# Designing a minibinder for a PAS fold-3 domain

How can a small protein cover an exposed hydrophobic surface while satisfying the polar and charged groups around it? That is the problem posed by this site on a PAS fold-3 domain-containing protein from Rhizobiaceae. The binder has 65 residues and faces the target with two helices. All structures and outcomes here are model predictions, untested by experiment.

Target sequence: MARRTIASDEADQDFINAVGFYSWNVAENRVYGDEVIAHVFGLSIEDLSIGMPIDVLVRYIDEGDKQRVAKAIHMAIVDGAAYNAEYSLTHPDGRKVSVRANGRCLRDVDGLPSIYSGTVIVQPALAEPIQISDPLESHCRAALDLASARGHALAARYLSSALNMLTPDLG

Starting binder: MSRRERRRAARRIAAELYEALKREYTEAMESIDPDDPNAGEAYLRALRRFNRELRRIPRFARAAR

The predicted pose of the binder on its target:
């Protein structure tokens, strides 16, 4: 976009450390939330008052975070674990938001999942942790080794940066 | 059958159905290839199926009438 982004950055600064509250009726698949939830997930307050499917909380999560978030949701539902996840979203207009989400899945009288409630806290942008055990990491590491062995310093630096994005604790 | 007995039976049936549903959801999650370009959609599809089947499990409130 050609216009200045300072106003957008100032709006995001107003939300840094803001706490959003959400609830999710698991069986009915309806999510509700407040203004912070609407901002973080690109929703209107009207949509959240009607109740939206869980899709609206996960659709813009960066691909590198989706598996970890899906696993965290799964564990919270099936094992009753406290849900904790840090992830980033990229909205269709390019706006990025990083969050820390916490939640718990309550049980009904029969012991089945009922209401999943929690908070989302807006964070400054963070380096994305990547949990990858796959050929992409292996090929990137092999390429880095070759670039380093051949003295291609710039290529090695780019490959090292790519590995950090895939597995940030490889330092 | 007494009201108490019906409630106990409904809870037992609900618990059995939920254990089967948990296993199915876990198996679906384990079957998804994270490197598939459609993995995100597969995670969501598994969750939507779980939501739908969870709603169908008979509940204590229905049996308590």
């Amino acid at each position: 976009m050609a216009r200045r982004t300072i106003a957008s950055d100032e709006a995001d600064q107003d939300f840094i450390n803001a706490v959003g509250f959400y609830s999710w009726n698991v069986a009915e698949n309806r999510v509700y939330g407040d203004e912070v939830i609407a901002h973080v997930f690109g929703l209107s307050i009207e949509d959240l008052s009607i109740g939206m499917p869980i899709d609206v909380l996960v659709r813009y999560i960066d691909e590198g975070d989706k598996q970890r978030v899906a696993k965290a949701i799964h564990m919270a539902i099936v094992d009753g674990a406290a849900y904790n996840a840090e992830y980033s979203l990229t909205h269709p207009d390019g706006r990025k938001v990083s969050v820390r989400a916490n939640g718990r899945c309550l049980r009904d009288v029969d012991g089945l999942p009922s209401i999943y409630s929690g908070t989302v806290i807006v964070q400054p942008a963070l380096a994305e942790p990547i949990q990858i055990s796959d050929p992409l990491e292996s090929h990137c590491r092999a390429a880095l080794d070759l670039a380093s062995a051949r003295g291609h310093a710039l290529a090695a630096r780019y490959l090292s940066s790519a590995l950090n994005m895939l597995t940030p604790d490889l330092g | 059958m007494s009201r108490r007995e019906r409630r106990r039976a409904a809870r037992r049936i609900a618990a059995e159905l939920y254990e089967a549903l948990k296993r199915e959801y876990t198996e679906a999650m384990e079957s998804i290839d994270p490197d598939d370009p459609n993995a995100g959609e597969a995670y969501l599809r598994a969750l939507r199926r779980f939501n739908r089947e969870l709603r169908r499990i008979p509940r204590f409130a229905r049996a308590a009438r």

Each design is built on, and compared with, the best one so far, called the reference. All replacements are in the binder.

## The central face and its polar rim

Problem 1. Rank Y18F+L44Y against the reference: which is predicted to bind more strongly?

Solution. The reference, by far. In helix 1, binder Tyr18 hydrogen-bonds to target Arg107 and the Ile77 backbone and rests against Leu112 and Pro113. In helix 2, Leu44 touches target Asp55 and Val58. The variant cannot be placed reliably. Phenylalanine lacks the bonding hydroxyl and tyrosine may be too bulky at 44, but the effects are not separated.

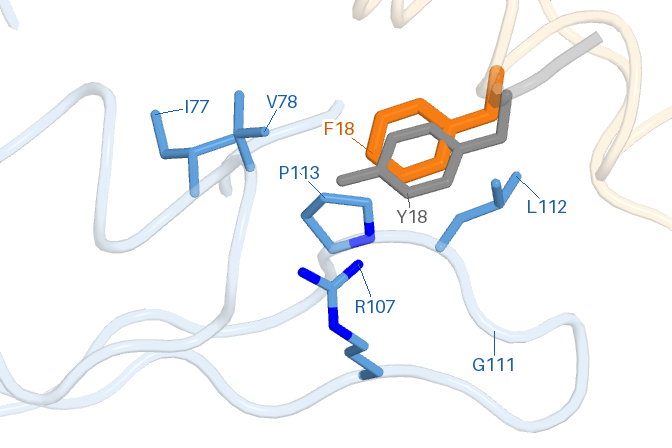
Y18F near target Ile77, Arg107, Leu112 and Pro113, with the old side chain gray, the new one orange and the target blue. These views use one predicted model apiece and draw its polar contacts as dashes; only those that persist from model to model count as bonds in the text.

Problem 2. What consequence does T26V+L44F+R48M have for predicted binding?

Solution. It becomes much weaker, and the binding mode is uncertain. Valine cannot make the hydrogen bond from binder Thr26 to target His74, and methionine cannot make the salt bridge from Arg48 to target Asp55. Position 44 again receives a ring, which may crowd target Val58.

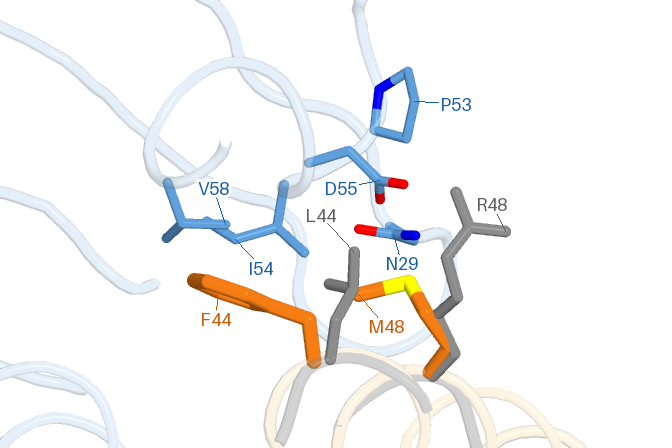
L44F and R48M overlaid on the reference pose, near target Ile54, Asp55 and Val58.

Problem 3. If Y43F+R55H were the only difference from the reference, would predicted binding stay the same?

Solution. No, it would fall sharply. In helix 2, Phe43 lies against target Gln67 and Ala70, as tyrosine does. His55 still touches target Ala27 but loses arginine's hydrogen bond to that backbone and its salt bridge with Glu28. Binder Tyr18 also loses its bond to target Ile77. Histidine, short and mostly neutral, is probably a poor partner for Glu28.

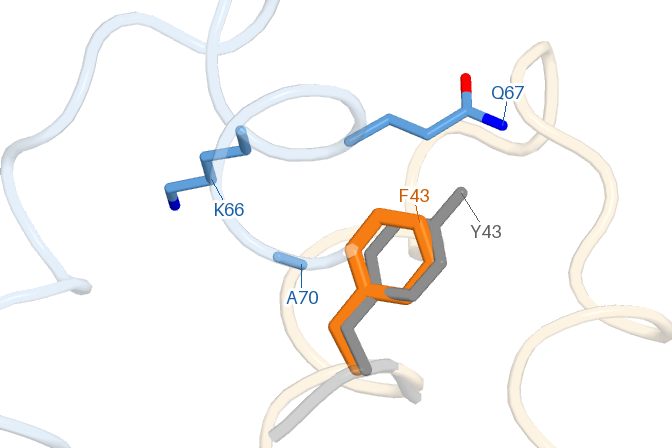
Y43F beside target Lys66, Gln67 and Ala70.

## The surface around target Leu112

Problem 4. Is a gain, a loss or no change predicted from Y25I+L54K+R59M?

Solution. A large loss, with no dependable placement. Binder Tyr25 covers target His74 and Val78, Leu54 sits among target Val26, Ala27, Leu112 and Pro113, and Arg59 pairs with target Asp108 while touching Leu112. Lysine at 54 would bring charge into a nonpolar patch, a plausible cost alongside the lost ring and salt bridge.

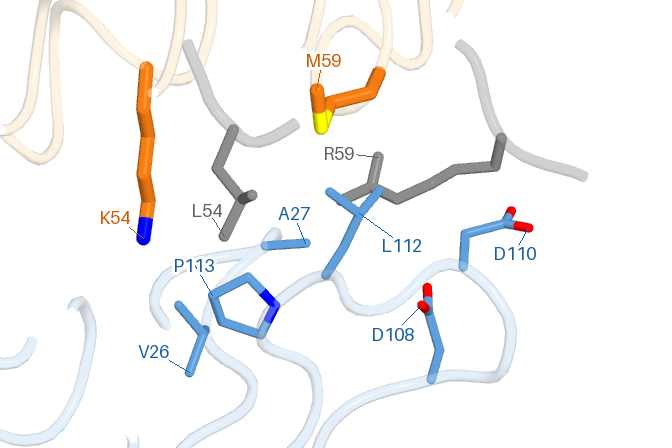
L54K and R59M near target Val26, Ala27, Asp108, Leu112 and Pro113.

Problem 5. Could F50Y+I57T+R59Q give the binder a tighter predicted hold?

Solution. No, a far looser one, in an unresolved orientation. In helix 2, Phe50 meets target Ile77 and Ile57 meets target Leu112. Both replacements add a hydroxyl to a hydrophobic contact, where it may shed water without finding a partner. Gln59 also lacks the charge to pair with target Asp108.

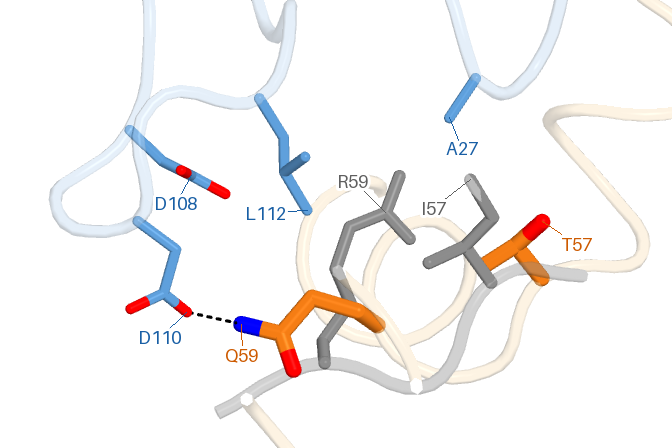
R59Q and I57T near target Ala27, Asp108, Asp110 and Leu112.

Problem 6. Which is expected to bind more strongly, K22L+L47G+R59E or the reference?

Solution. The reference, by a wide margin; the variant has no trustworthy placement. Binder Lys22 touches target Val78, which leucine could plausibly do too. Glycine, however, removes the side chain that meets target Trp24 and Ile54 and tends to loosen helices. Glu59 would face like charge at target Asp108.

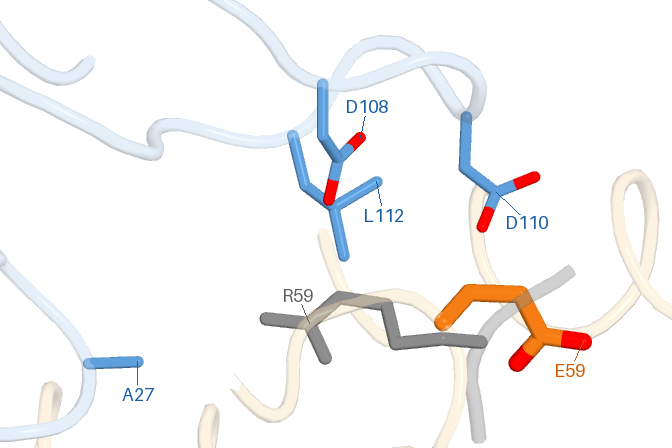
R59E overlaid on the reference pose, near target Asp108, Asp110 and Leu112.

Problem 7. What does D35G+R59E do to predicted binding?

Solution. It weakens it greatly, leaving the complex ill defined. Binder Asp35, in the loop between the helices, has no lasting target contact. Charge reversal at 59, near target Asp108 and Asp110, is a likely cause, although glycine could also disturb the loop.

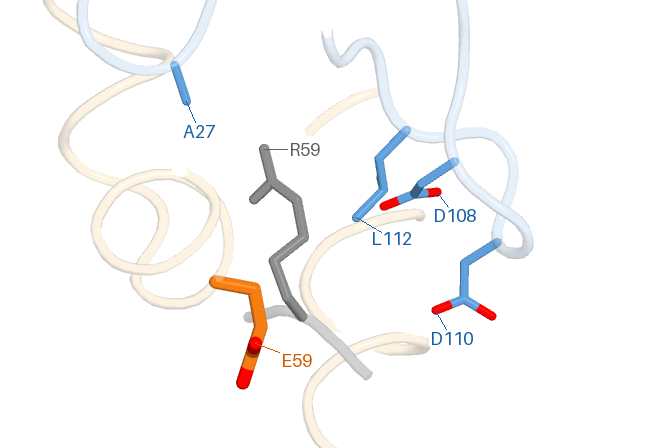
R59E beside target Asp108, Asp110 and Leu112.

## The target helix and neighboring contacts

Problem 8. With only Y25F+L44I+F60M changed, would predicted binding remain the same?

Solution. No, it would decrease. Binder Phe25 still covers target His74 and Val78, and Ile44 still meets target Asp55 and Val58. Met60 gives up phenylalanine's glancing touch on target Asp110, and neighboring Arg59 loses target Asp108 and Leu112. A shift at this end of helix 2 may be responsible.

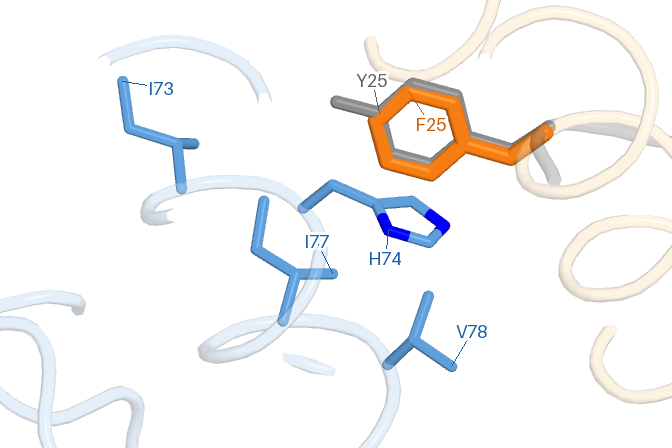
Y25F beside target Ile73, His74, Ile77 and Val78.

Problem 9. What do the predictions give for Y43Q+R55K: gain, loss or no change?

Solution. A gain, and this design becomes the reference. Binder Gln43 keeps the contacts with target Gln67 and Ala70 and adds a hydrogen bond to Gln67. Lys55 keeps the salt bridge with target Glu28 but leaves Ala27.

Nearby, binder Pro34 trades its packing against target Gln67 for a backbone hydrogen bond, and Ala39 now touches that residue. Better pairing around Gln67 may outweigh the costs: binder Glu41 approaches the like-charged target Glu63, Tyr18 loses its bond to target Ile77, and Leu44 leaves target Asp55.

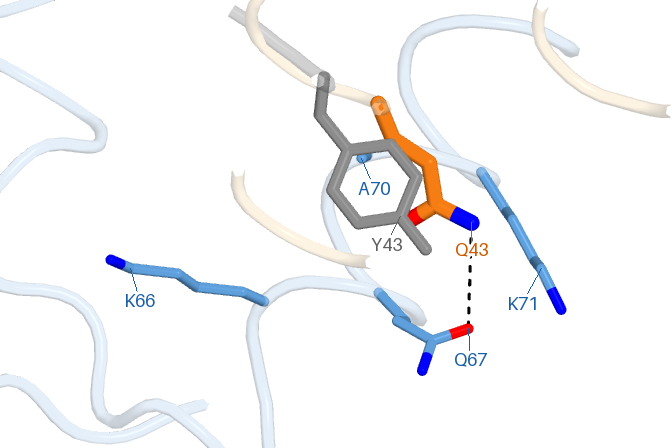
Y43Q beside target Lys66, Gln67, Ala70 and Lys71.

Problem 10. Could Y18F+L44I+R48P tighten the modelled hold?

Solution. No, it stays similar, and the reference is kept. Binder Phe18 loses the hydrogen bond to target Arg107 but stays against Leu112 and Pro113. Ile44 keeps target Val58 and Ala70, exchanging Lys66 for Asp55. Pro48 only grazes Asp55, without a salt bridge. Elsewhere, binder Asn51 gains a hydrogen bond to target Asn29 and Lys55 settles against Glu28, while Gln43 leaves Ala70. The lost polar bonds seem dispensable or compensated here, which casts more suspicion on L44Y in the first design.

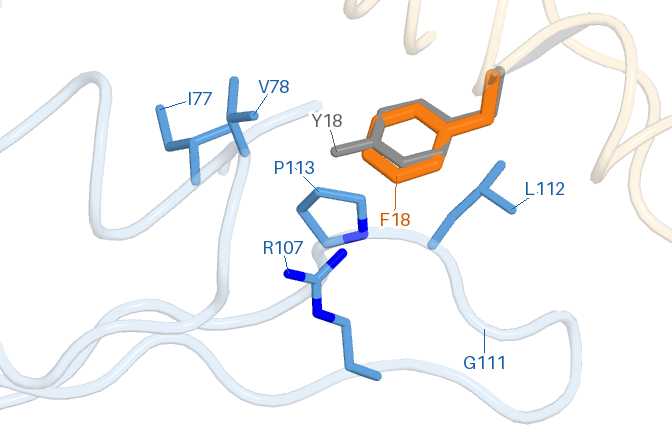
Y18F near target Ile77, Arg107, Leu112 and Pro113.

Problem 11. Rank A39M+Q43A+F50I against the reference for predicted binding.

Solution. The reference is far stronger, and the variant's position is uncertain. Methionine adds bulk where binder Ala39 touches target Gln67, and Ala43 cannot hydrogen-bond to that residue. Isoleucine may not reach target Ile77 as Phe50 does. Any of these could contribute.

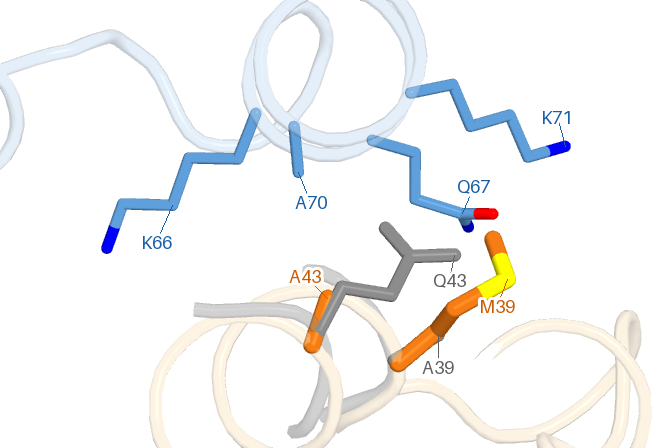
Q43A and A39M overlaid on the reference pose, near target Gln67 and Ala70.

Problem 12. How is Q43E+L44W expected to affect binding?

Solution. It becomes much weaker. Binder Glu43 still touches target Gln67 and Ala70, but the hydrogen bond disappears; unlike glutamine, a charged glutamate side chain cannot donate one. Trp44 spreads across target Val58, Val69, Ala70 and Ile73, while binder Leu47 loses Ile73. The large ring may displace its neighbor, so a broader contact need not mean a better fit.

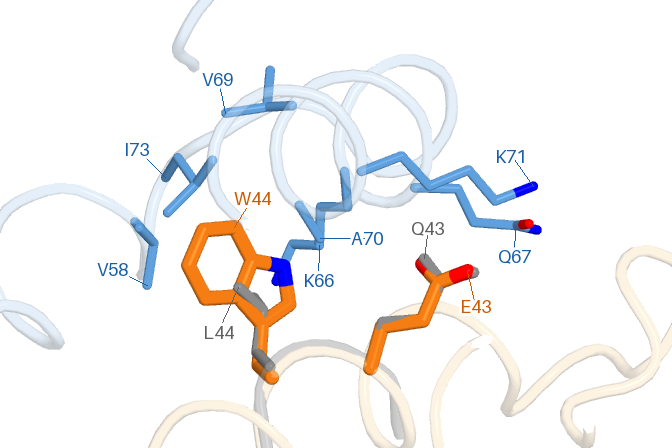
L44W and Q43E near target Val58, Gln67, Val69, Ala70 and Ile73.

## The acidic loop and the binder's helices

Problem 13. Would predicted binding be unchanged by R11Q+R48K+R59W?

Solution. No, it would drop steeply, with no reliable arrangement of the complex. Binder Arg11, in helix 1, touches target Asp110, while Arg48 and Arg59 pair with target Asp55 and Asp108. Lysine preserves the charge at 48, but glutamine and tryptophan remove positive charge beside the target's acidic loop, which may be the greater cost.

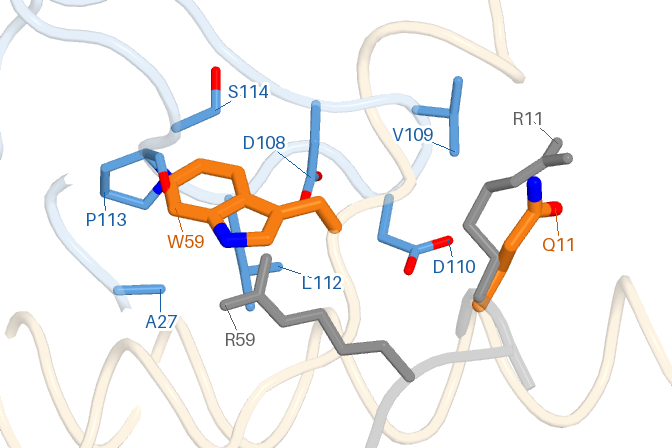
R59W and R11Q overlaid on the reference pose, near target Asp108, Asp110 and Leu112.

Problem 14. Gain, loss or no change in computed binding from K22E+Y25W+P58V?

Solution. A gain, making this the new reference. Binder Glu22 touches target Val78 as lysine does. Trp25 keeps target His74 and Val78 and also reaches Ile77. Where Pro58 has no lasting contact, valine meets target Ala27 and Leu112 and restores a backbone NH to helix 2. Binder Arg59 leaves target Asp108 and Leu112, while Arg65 forms a salt bridge with Asp110. Wider hydrophobic coverage is a reasonable explanation, though no replacement is tested alone.

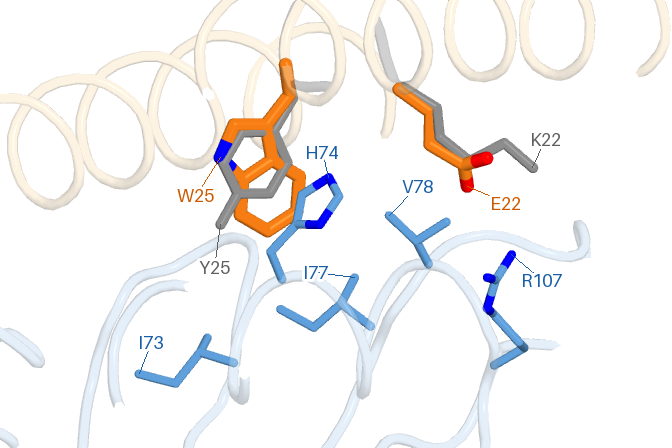
Y25W and K22E near target His74, Ile77, Val78 and Arg107.

Problem 15. Could E19A+A20R yield a firmer predicted grip?

Solution. No, it is about the same, so the reference stands. Neither helix 1 position keeps contact with the target, before or after, which probably explains the tolerance. Binder Asn51 loses its touch on target Asn29 without evident cost.

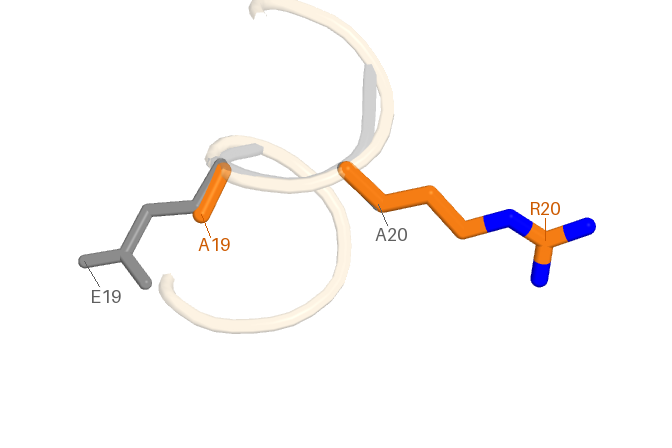
E19A and A20R, with no target residue close enough to be drawn.

Problem 16. Which appears stronger in the model, E41A+L54A or the reference?

Solution. The reference, by far; the variant cannot be positioned with confidence. Ala41 removes the repulsion with target Glu63 but also a salt bridge with Lys66. Alanine at 54 probably leaves a gap where leucine meets target Val26, Ala27 and Pro113.

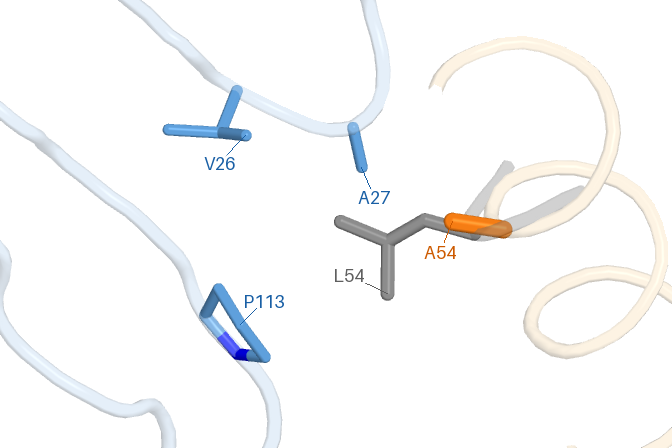
L54A overlaid on the reference pose, near target Val26, Ala27 and Pro113.

## What this target wants

The best design is number 14, which carries K22E+Y25W+Y43Q+R55K+P58V relative to the start. It is predicted to bind far better than the starting binder, with a confidently modelled interface.

Final binder: MSRRERRRAARRIAAELYEALEREWTEAMESIDPDDPNAGEAQLRALRRFNRELKRIVRFARAAR

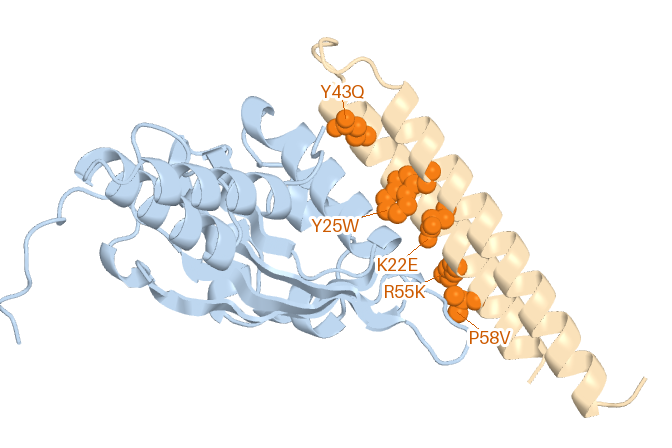
The final complex, with the target pale blue, the binder pale orange and the side chains that differ from the start as orange spheres.

Because replacements come in groups, the preferences at single positions are inferences. The predictions favor a hydrophobic center: binder Trp25 and Phe50 against target Ile77, Leu47 against Trp24 and Ile73, and Leu54, Ile57 and Val58 across the patch formed by Val26, Ala27, Leu112 and Pro113. Binder position 18 can meet that patch with tyrosine or phenylalanine, and position 44 suits leucine or isoleucine beside target Val58.

Around this center, they favor matched polar groups: binder Gln43 with target Gln67, Thr26 with His74, Asn51 with the Val26 backbone, Lys55 with Glu28, and arginines near the Asp108 and Asp110 loop. Individual salt bridges from binder positions 48 and 59 appear negotiable.

The predictions argue against aromatic rings at binder position 44, shrinking or adding polarity to the side chains at 47, 50, 54 and 57, glutamate at 43, and removing or reversing positive charge beside the target's acidic loop.